# Minibinder variants against a Kribbella mercuric resistance regulator

The target is the mercuric resistance operon regulatory protein from Kribbella.

Target sequence: MRTSELAGQAGVNTETLRYYERRGLLTEPPRTSGGYRDYPSAAVELLRLIKRAQELGFTLDEVDELLHLDTGGPDSCDAARSLAEHRRADLADRIRDLQRMHDSLAELVVTCDLPRADRRCALLDALDHRPEAT

Starting binder sequence: GLEAEEERVKKALAYDRYFVLGTKKRYKKYMKKLNRKEKEAKAKGEEGREEVKRIRLKKKYARRSKRNLVRKYGARIKKLEARLREVERKLRQ

Co-folded model of the target and the binder:
């Protein structure tokens, strides 16, 4: 199938498809005698996998890793489970960090709701703070 | 008929050959990336030690998966190639 047909069947635009090719995630297909790309149906399945992984929040580096594991067999299943568990743990850590940030902003917003005569702009003061070196 | 079977076998070969080709190419690129990242992590000394361990594990999984996949689909390709030769021989008779 042609590039535009493949993109349509996988639900991506052609720019995204070409980006995945440049990144080496999508394999460049053989060309016809007329010189255009001829994608087999395997390319649709590959694109759908890449798209689904990105929708779950995996980075393209993590998609690379998934593509090396999504081939079946007990060892591949165990490795895919380990990757997913590691990714889930990382997401849990990020959720905790985002919750802390949310709570900090909620506190600063409460400070800004104080009567004008009694408040400083705590939000602007907090934004002037340098990140801690860790 | 035999002509329809020939077309089905050719499509299956194109599918499996594309998949194996892609697996090999992605593996090469992925391993180059991991080797580069491992070298960078080693340069951090103690701060990179856990990262080196994670990268080595990723390399181990990628090697096993690539080997198993290429072996499995290589066997499928050999069967399909033999079937195609048989179908083409019968069509010439």

All structures and binding outcomes here are computed predictions; none are measured.

## Round 1: isoleucine 77 to alanine

Problem: Does this variant show enhanced predicted affinity over the starting binder?

Solution: Yes, greatly enhanced, and it becomes the running best. Neither side chain at this helix 2 position keeps contact with the target. Elsewhere, binder Tyr61 gains packing against target Leu69, while binder Ser65 loses its hydrogen bond to the target's His68 backbone. These shifts do not readily explain so large a gain.

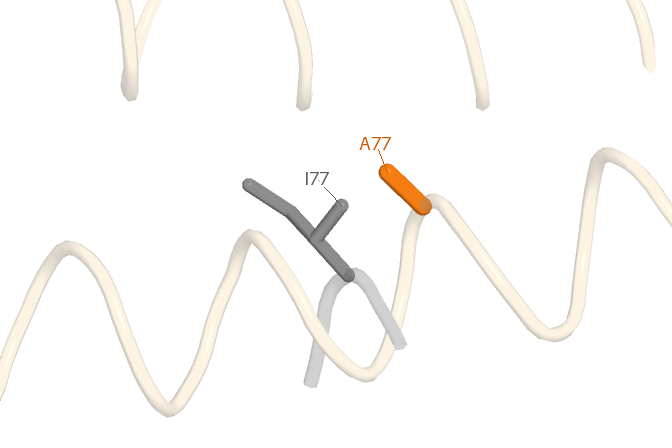
Isoleucine 77 to alanine, with the old side chain gray and the new one orange; target residues, otherwise blue, are too distant to appear. In every panel, a dashed line is a polar contact in that particular model; the text follows the consensus of the predictions, so the two can differ.

## Round 2: glutamate 50 to lysine

Problem: What is the expected binding outcome of this mutation?

Solution: Probably unchanged binding, so the running best stays. The mutation reverses a charge on helix 2, but neither residue steadily touches the target, which may explain the indifference.

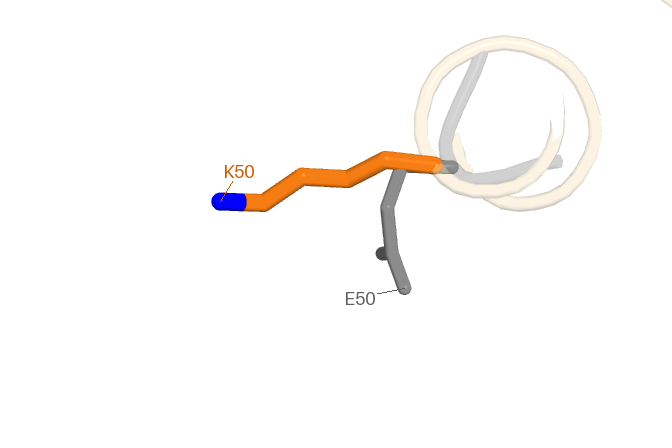
Glutamate 50 to lysine, with no target residue near enough to draw.

## Round 3: lysine 29 to glutamate

Problem: Is this variant worth pursuing for binding?

Solution: No, it is predicted to bind far worse. On helix 1, binder Lys29 hydrogen-bonds to the backbone of target Arg22 and Arg23, whereas glutamate makes no lasting contact. Backbone carbonyls need a hydrogen-bond donor, and glutamate probably fails because it offers none.

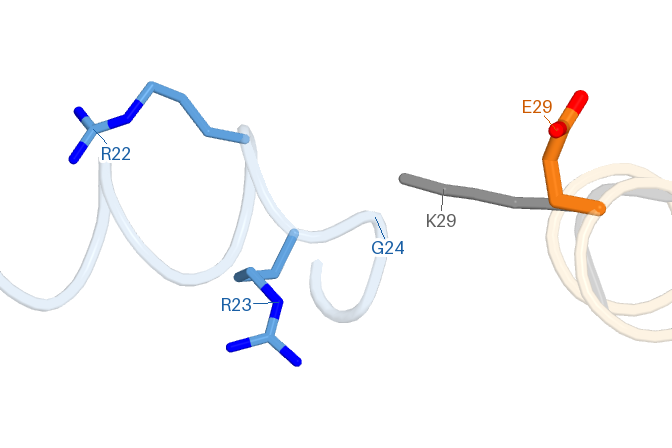
Lysine 29 to glutamate, beside target Arg22, Arg23 and Gly24.

## Round 4: arginine 26 to glutamine

Problem: Does this variant show enhanced modelled affinity over the running best?

Solution: No, greatly diminished. Binder Arg26, on helix 1, lies against target Leu25 and Leu46 and hydrogen-bonds to target Thr27, while its backbone bonds to target His68. The variant cannot be placed reliably on the target. Shorter and uncharged, glutamine may be unable to combine that packing with polar reach.

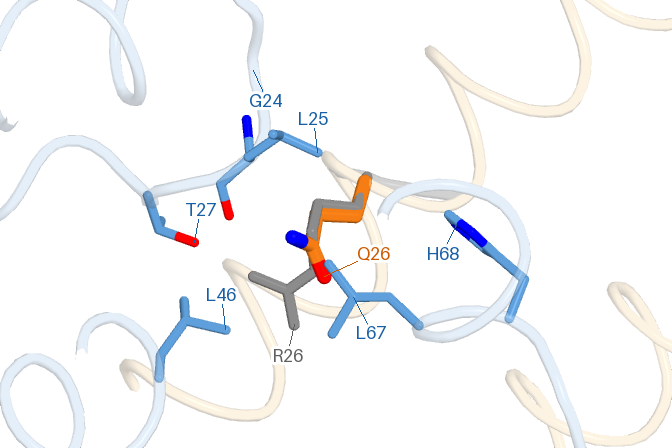
Arginine 26 to glutamine, overlaid on the earlier design's pose, near target Leu25, Thr27, Leu46 and His68.

## Round 5: lysine 58 to asparagine

Problem: What binding outcome is expected here?

Solution: Probably much diminished binding. Binder Lys58, on helix 2, rests against target Glu65 and forms a salt bridge with it. Asparagine keeps the packing but offers only a neutral hydrogen bond, and binder Asn68 loses its hydrogen bond to target Asp70. The positive charge appears important opposite this acidic residue.

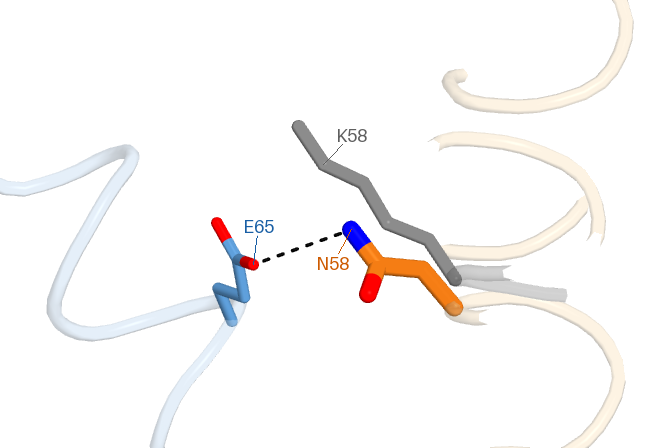
Lysine 58 to asparagine, facing target Glu65.

## Round 6: tyrosine 61 to glutamine

Problem: Is this mutation worth pursuing?

Solution: Not for binding, which is predicted to be about the same. Binder Tyr61, on helix 2, contacts target Leu69, Asp75 and Ala79 and hydrogen-bonds to the Asp75 backbone. Glutamine preserves that bond and the Leu69 contact, suggesting the aromatic ring is dispensable.

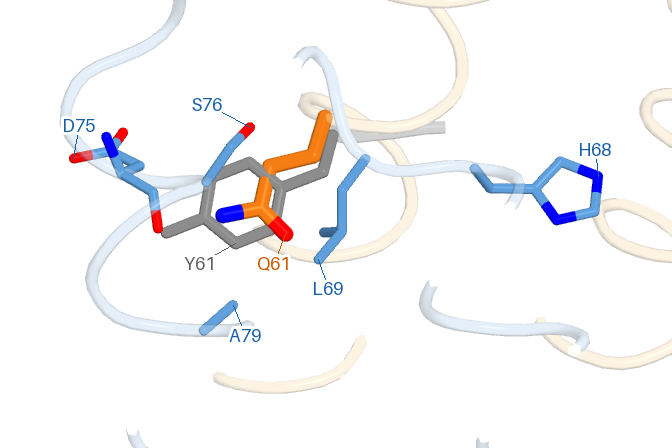
Tyrosine 61 to glutamine, among target Leu69, Asp75 and Ala79.

## Round 7: tyrosine 18 to tryptophan

Problem: Does tryptophan enhance predicted affinity over the running best?

Solution: No, it sharply diminishes it. Binder Tyr18, on helix 1, nestles among target Thr27, Pro29, Pro40, Ala42 and Ala43, and hydrogen-bonds to the Thr27 backbone. Tryptophan yields no dependable model of the complex. This largely nonpolar site may be too tight for the double ring, which also lacks tyrosine's hydroxyl.

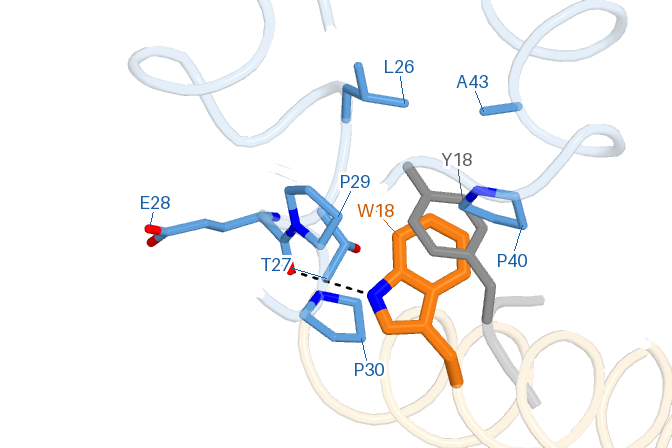
Tyrosine 18 to tryptophan, with target Thr27, Pro29, Pro40 and Ala43.

## Round 8: tyrosine 30 to glutamine

Problem: What is the expected effect on binding?

Solution: Probably a large loss. Binder Tyr30, on helix 1, lies across target Asp64, Glu65 and His68, and with glutamine the binding arrangement becomes uncertain. The broad ring likely covers this face of the target helix in a way a slim, flexible amide cannot.

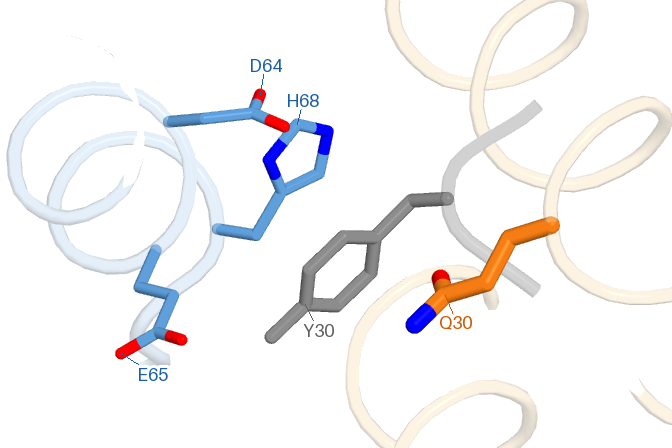
Tyrosine 30 to glutamine, opposite target Asp64, Glu65 and His68.

## Round 9: serine 65 to histidine

Problem: Is the histidine variant worth pursuing for binding?

Solution: No, it is predicted to bind worse. Binder Ser65, on helix 2, touches target Leu69 and Asp70 and hydrogen-bonds to the Leu69 backbone. Histidine adds packing against target His68 and a bond to the target's Leu67 backbone, while binder Lys29 loses its bond to target Arg22. The rigid ring may fit awkwardly despite its extra contacts.

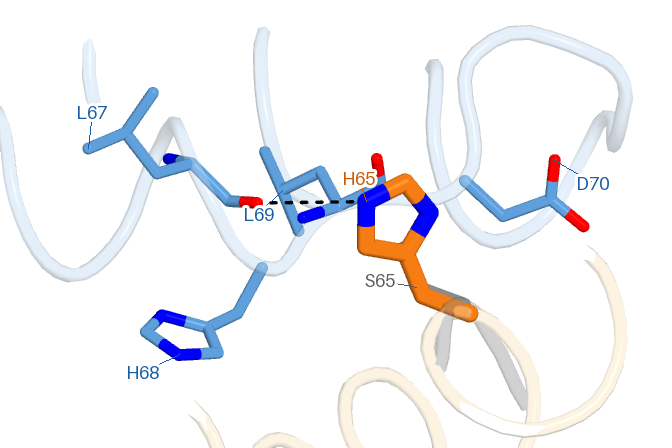
Serine 65 to histidine, alongside target Leu67, His68, Leu69 and Asp70.

## Round 10: tyrosine 61 to arginine

Problem: Does this variant show enhanced computed affinity over the running best?

Solution: Yes, enhanced, and the mutation is carried forward. Arginine retains tyrosine's packing against target Leu69, Asp75 and Ala79, and replaces the bond to the Asp75 backbone with a salt bridge. Binder Arg64 also gains contact with target Pro74. A long, positive side chain plausibly suits this mixed nonpolar and acidic patch, though the charge itself need not be the cause.

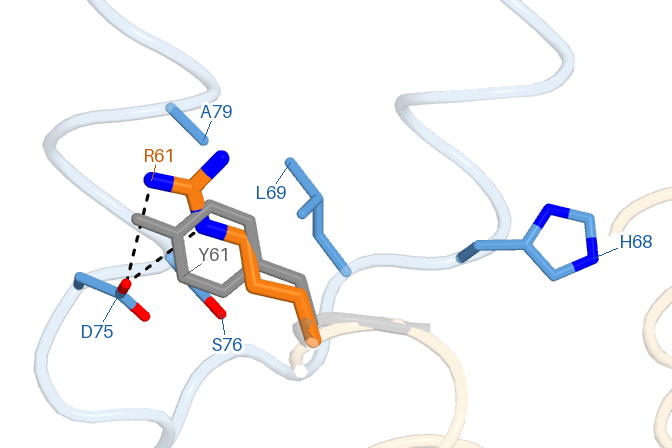
Tyrosine 61 to arginine, near target Leu69, Asp75 and Ala79.

## Round 11: tyrosine 15 to lysine

Problem: What is the expected binding outcome with lysine here?

Solution: Probably diminished binding. Binder Tyr15, on helix 1, covers target Ser41, Ala42 and Glu45 and hydrogen-bonds to Glu45. Lysine keeps only the Ala42 contact and forms no salt bridge. A complementary charge nearby seems a poor substitute for a well-seated ring and its hydroxyl.

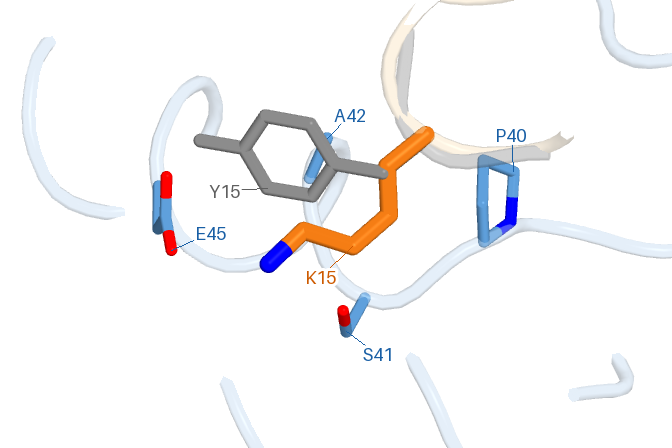
Tyrosine 15 to lysine, beside target Ser41, Ala42 and Glu45.

## Round 12: tyrosine 27 to glutamine

Problem: Is this variant worth pursuing?

Solution: Not for binding, which is modelled as essentially unchanged. Binder Tyr27, on helix 1, hydrogen-bonds to target His68 through its own backbone, which probably explains why the side chain can change. Glutamine keeps that bond and also leans against His68, while binder Lys29 loses its bond to the target's Arg23 backbone.

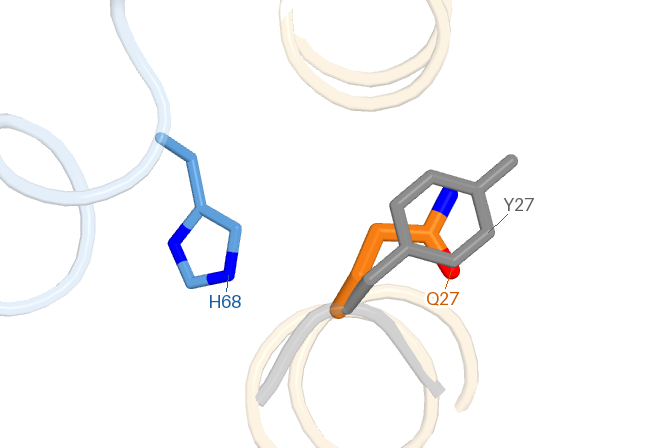
Tyrosine 27 to glutamine, next to target His68.

## Round 13: phenylalanine 19 to threonine

Problem: Does threonine enhance predicted affinity over the running best?

Solution: Yes, and this variant becomes the running best. Binder Phe19, on helix 1, has no persistent target contact, and threonine only grazes target Ala42. Binder Asn68 gains packing against target Asp70, while binder Arg64 loses its salt bridge to that residue. The contacts leave the improvement unexplained.

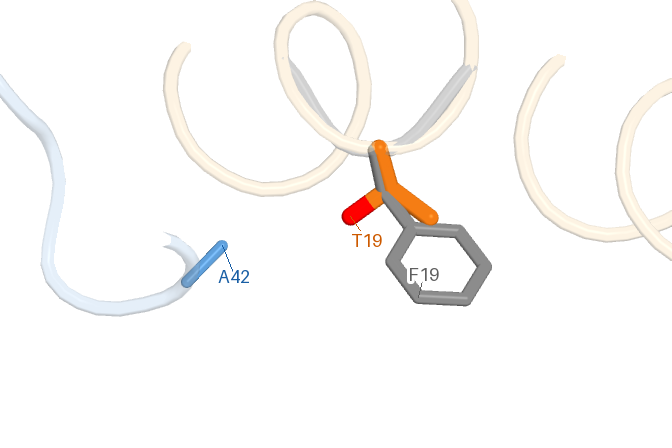
Phenylalanine 19 to threonine, near target Ala42.

## Round 14: alanine 62 to threonine

Problem: What is this mutation expected to do to binding?

Solution: Probably diminish it. Both residues touch target His68 from helix 2, and binder Ser65 gains a hydrogen bond to the His68 backbone. However, binder Arg26 and Lys29 lose their bonds to the backbone of target Leu25 and Arg22, respectively, and binder Arg61 loses its salt bridge with target Asp75. The branched threonine may crowd a close fit and shift the interface.

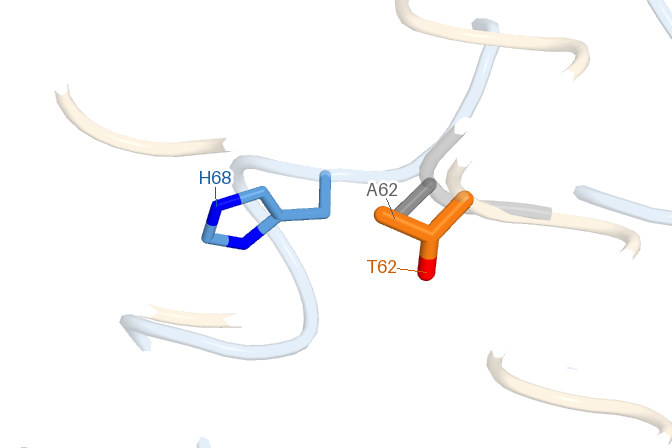
Alanine 62 to threonine, beside target His68.

## Round 15: lysine 29 to arginine

Problem: Is the arginine variant worth pursuing?

Solution: Not for binding, which is predicted to be comparable. Lysine bonds to the backbone of target Arg22 and Arg23. Arginine bonds to that of target Arg23 and Gly24, touches Gly24 and forms a salt bridge with target Asp64. Either positive hydrogen-bond donor seems to serve where glutamate does not.

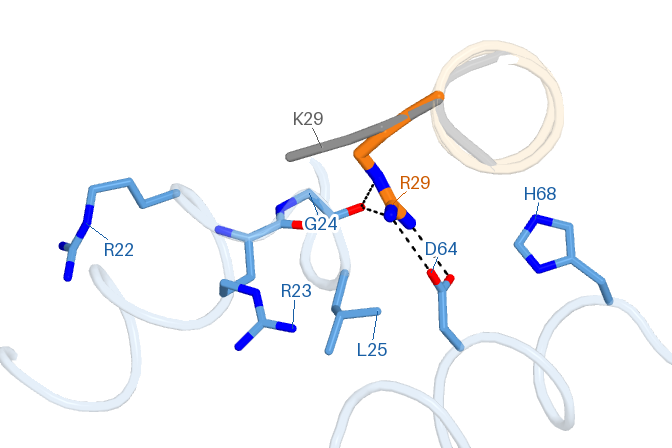
Lysine 29 to arginine, with target Arg22, Arg23, Gly24 and Asp64.

## Round 16: serine 65 to lysine

Problem: Does this variant show enhanced modelled affinity over the running best?

Solution: No, comparable. Serine touches target Leu69 and Asp70, whereas lysine stretches along target Leu67 through Asp70, bonding to the Leu67 and Leu69 backbone. Possibly offsetting this, binder Arg26 loses its bond to target Leu25, and binder Asn68 its packing against target Asp70. Since flexible lysine is tolerated, histidine's difficulty may be shape more than size.

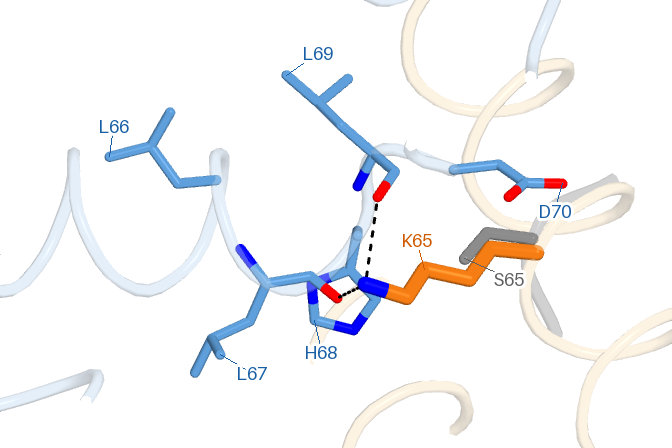
Serine 65 to lysine, along target Leu67, His68, Leu69 and Asp70.

## Round 17: arginine 64 to isoleucine

Problem: What binding outcome is expected with isoleucine?

Solution: Probably unchanged binding. Binder Arg64, on helix 2, touches target Pro74 and forms a salt bridge with target Asp75. Isoleucine holds no contact, and binder Asn68 loses its packing against target Asp70. This salt bridge may be redundant, since binder Arg61 also pairs with target Asp75.

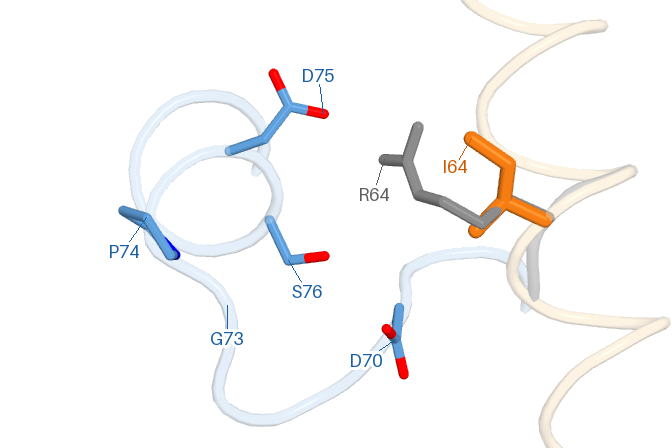
Arginine 64 to isoleucine, near target Asp70, Pro74 and Asp75.

## Round 18: arginine 61 to leucine

Problem: Is the leucine variant worth pursuing?

Solution: Not for binding; the prediction is about the same, so arginine stays. Leucine still touches target Leu69 and Asp75 but gives up the salt bridge and the contact with target Ala79. Binder Arg64 gains a hydrogen bond to target Ser76, while binder Asn68 stops packing against target Asp70. Aliphatic packing may therefore matter more here than charge.

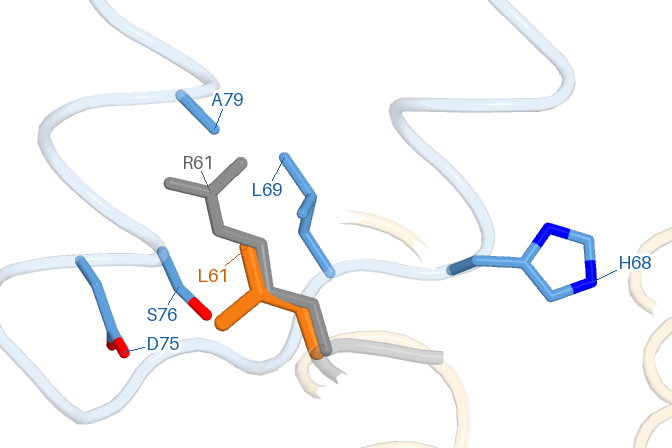
Arginine 61 to leucine, among target Leu69, Asp75, Ser76 and Ala79.

## Round 19: arginine 26 to leucine

Problem: Does leucine here enhance predicted affinity over the running best?

Solution: No, it greatly diminishes it. Binder Arg26 rests against target Leu25 and hydrogen-bonds to its backbone and to target Thr27, while its own backbone bonds to target His68. No trustworthy placement emerges with leucine. As glutamine also fares badly, the site seems to need arginine's combination of length, charge and hydrogen-bond donors.

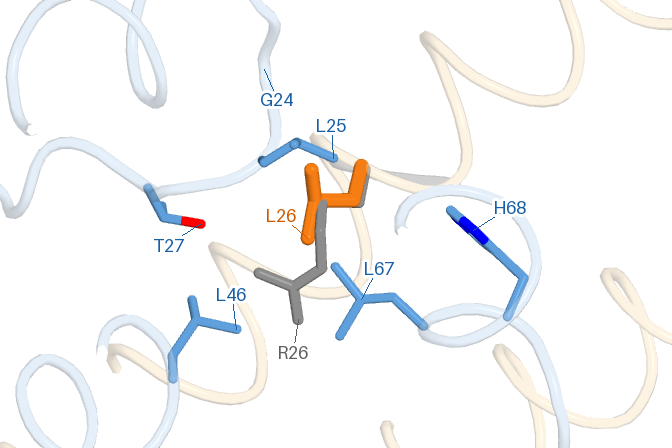
Arginine 26 to leucine, overlaid on the earlier design's pose, near target Leu25, Thr27 and His68.

## The overall best: isoleucine 77 to alanine, tyrosine 61 to arginine, phenylalanine 19 to threonine

With these three mutations, the binder is predicted to bind far better than the starting design, and its interface is modelled with confidence.

Final binder sequence: GLEAEEERVKKALAYDRYTVLGTKKRYKKYMKKLNRKEKEAKAKGEEGREEVKRIRLKKKRARRSKRNLVRKYGARAKKLEARLREVERKLRQ

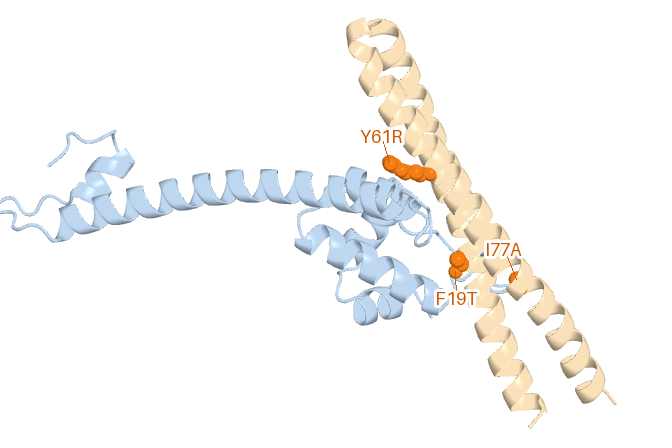
The final complex, with the target pale blue, the binder pale orange and binder Thr19, Arg61 and Ala77 as orange spheres.

## What this target wants from a binder

On binder helix 1, the predictions favor tyrosines at 15, 18 and 30, facing target Glu45, the site around target Pro29 and Pro40, and target His68, respectively. They also favor arginine at binder position 26 and lysine or arginine at 29, donating hydrogen bonds to the target backbone.

On binder helix 2, they favor lysine at 58 opposite target Glu65, a small alanine at 62, and arginine or leucine at 61 against target Leu69. Threonine at binder position 19 and alanine at 77 are preferred for unclear reasons, while 27, 50 and 64 tolerate the substitutions tried.

The predictions argue against lysine at binder position 15, tryptophan at 18, shorter neutral residues at 26 or 58, an acid at 29, losing the ring at 30, threonine at 62 and histidine at 65. Extra contacts alone are no assurance of better predicted binding.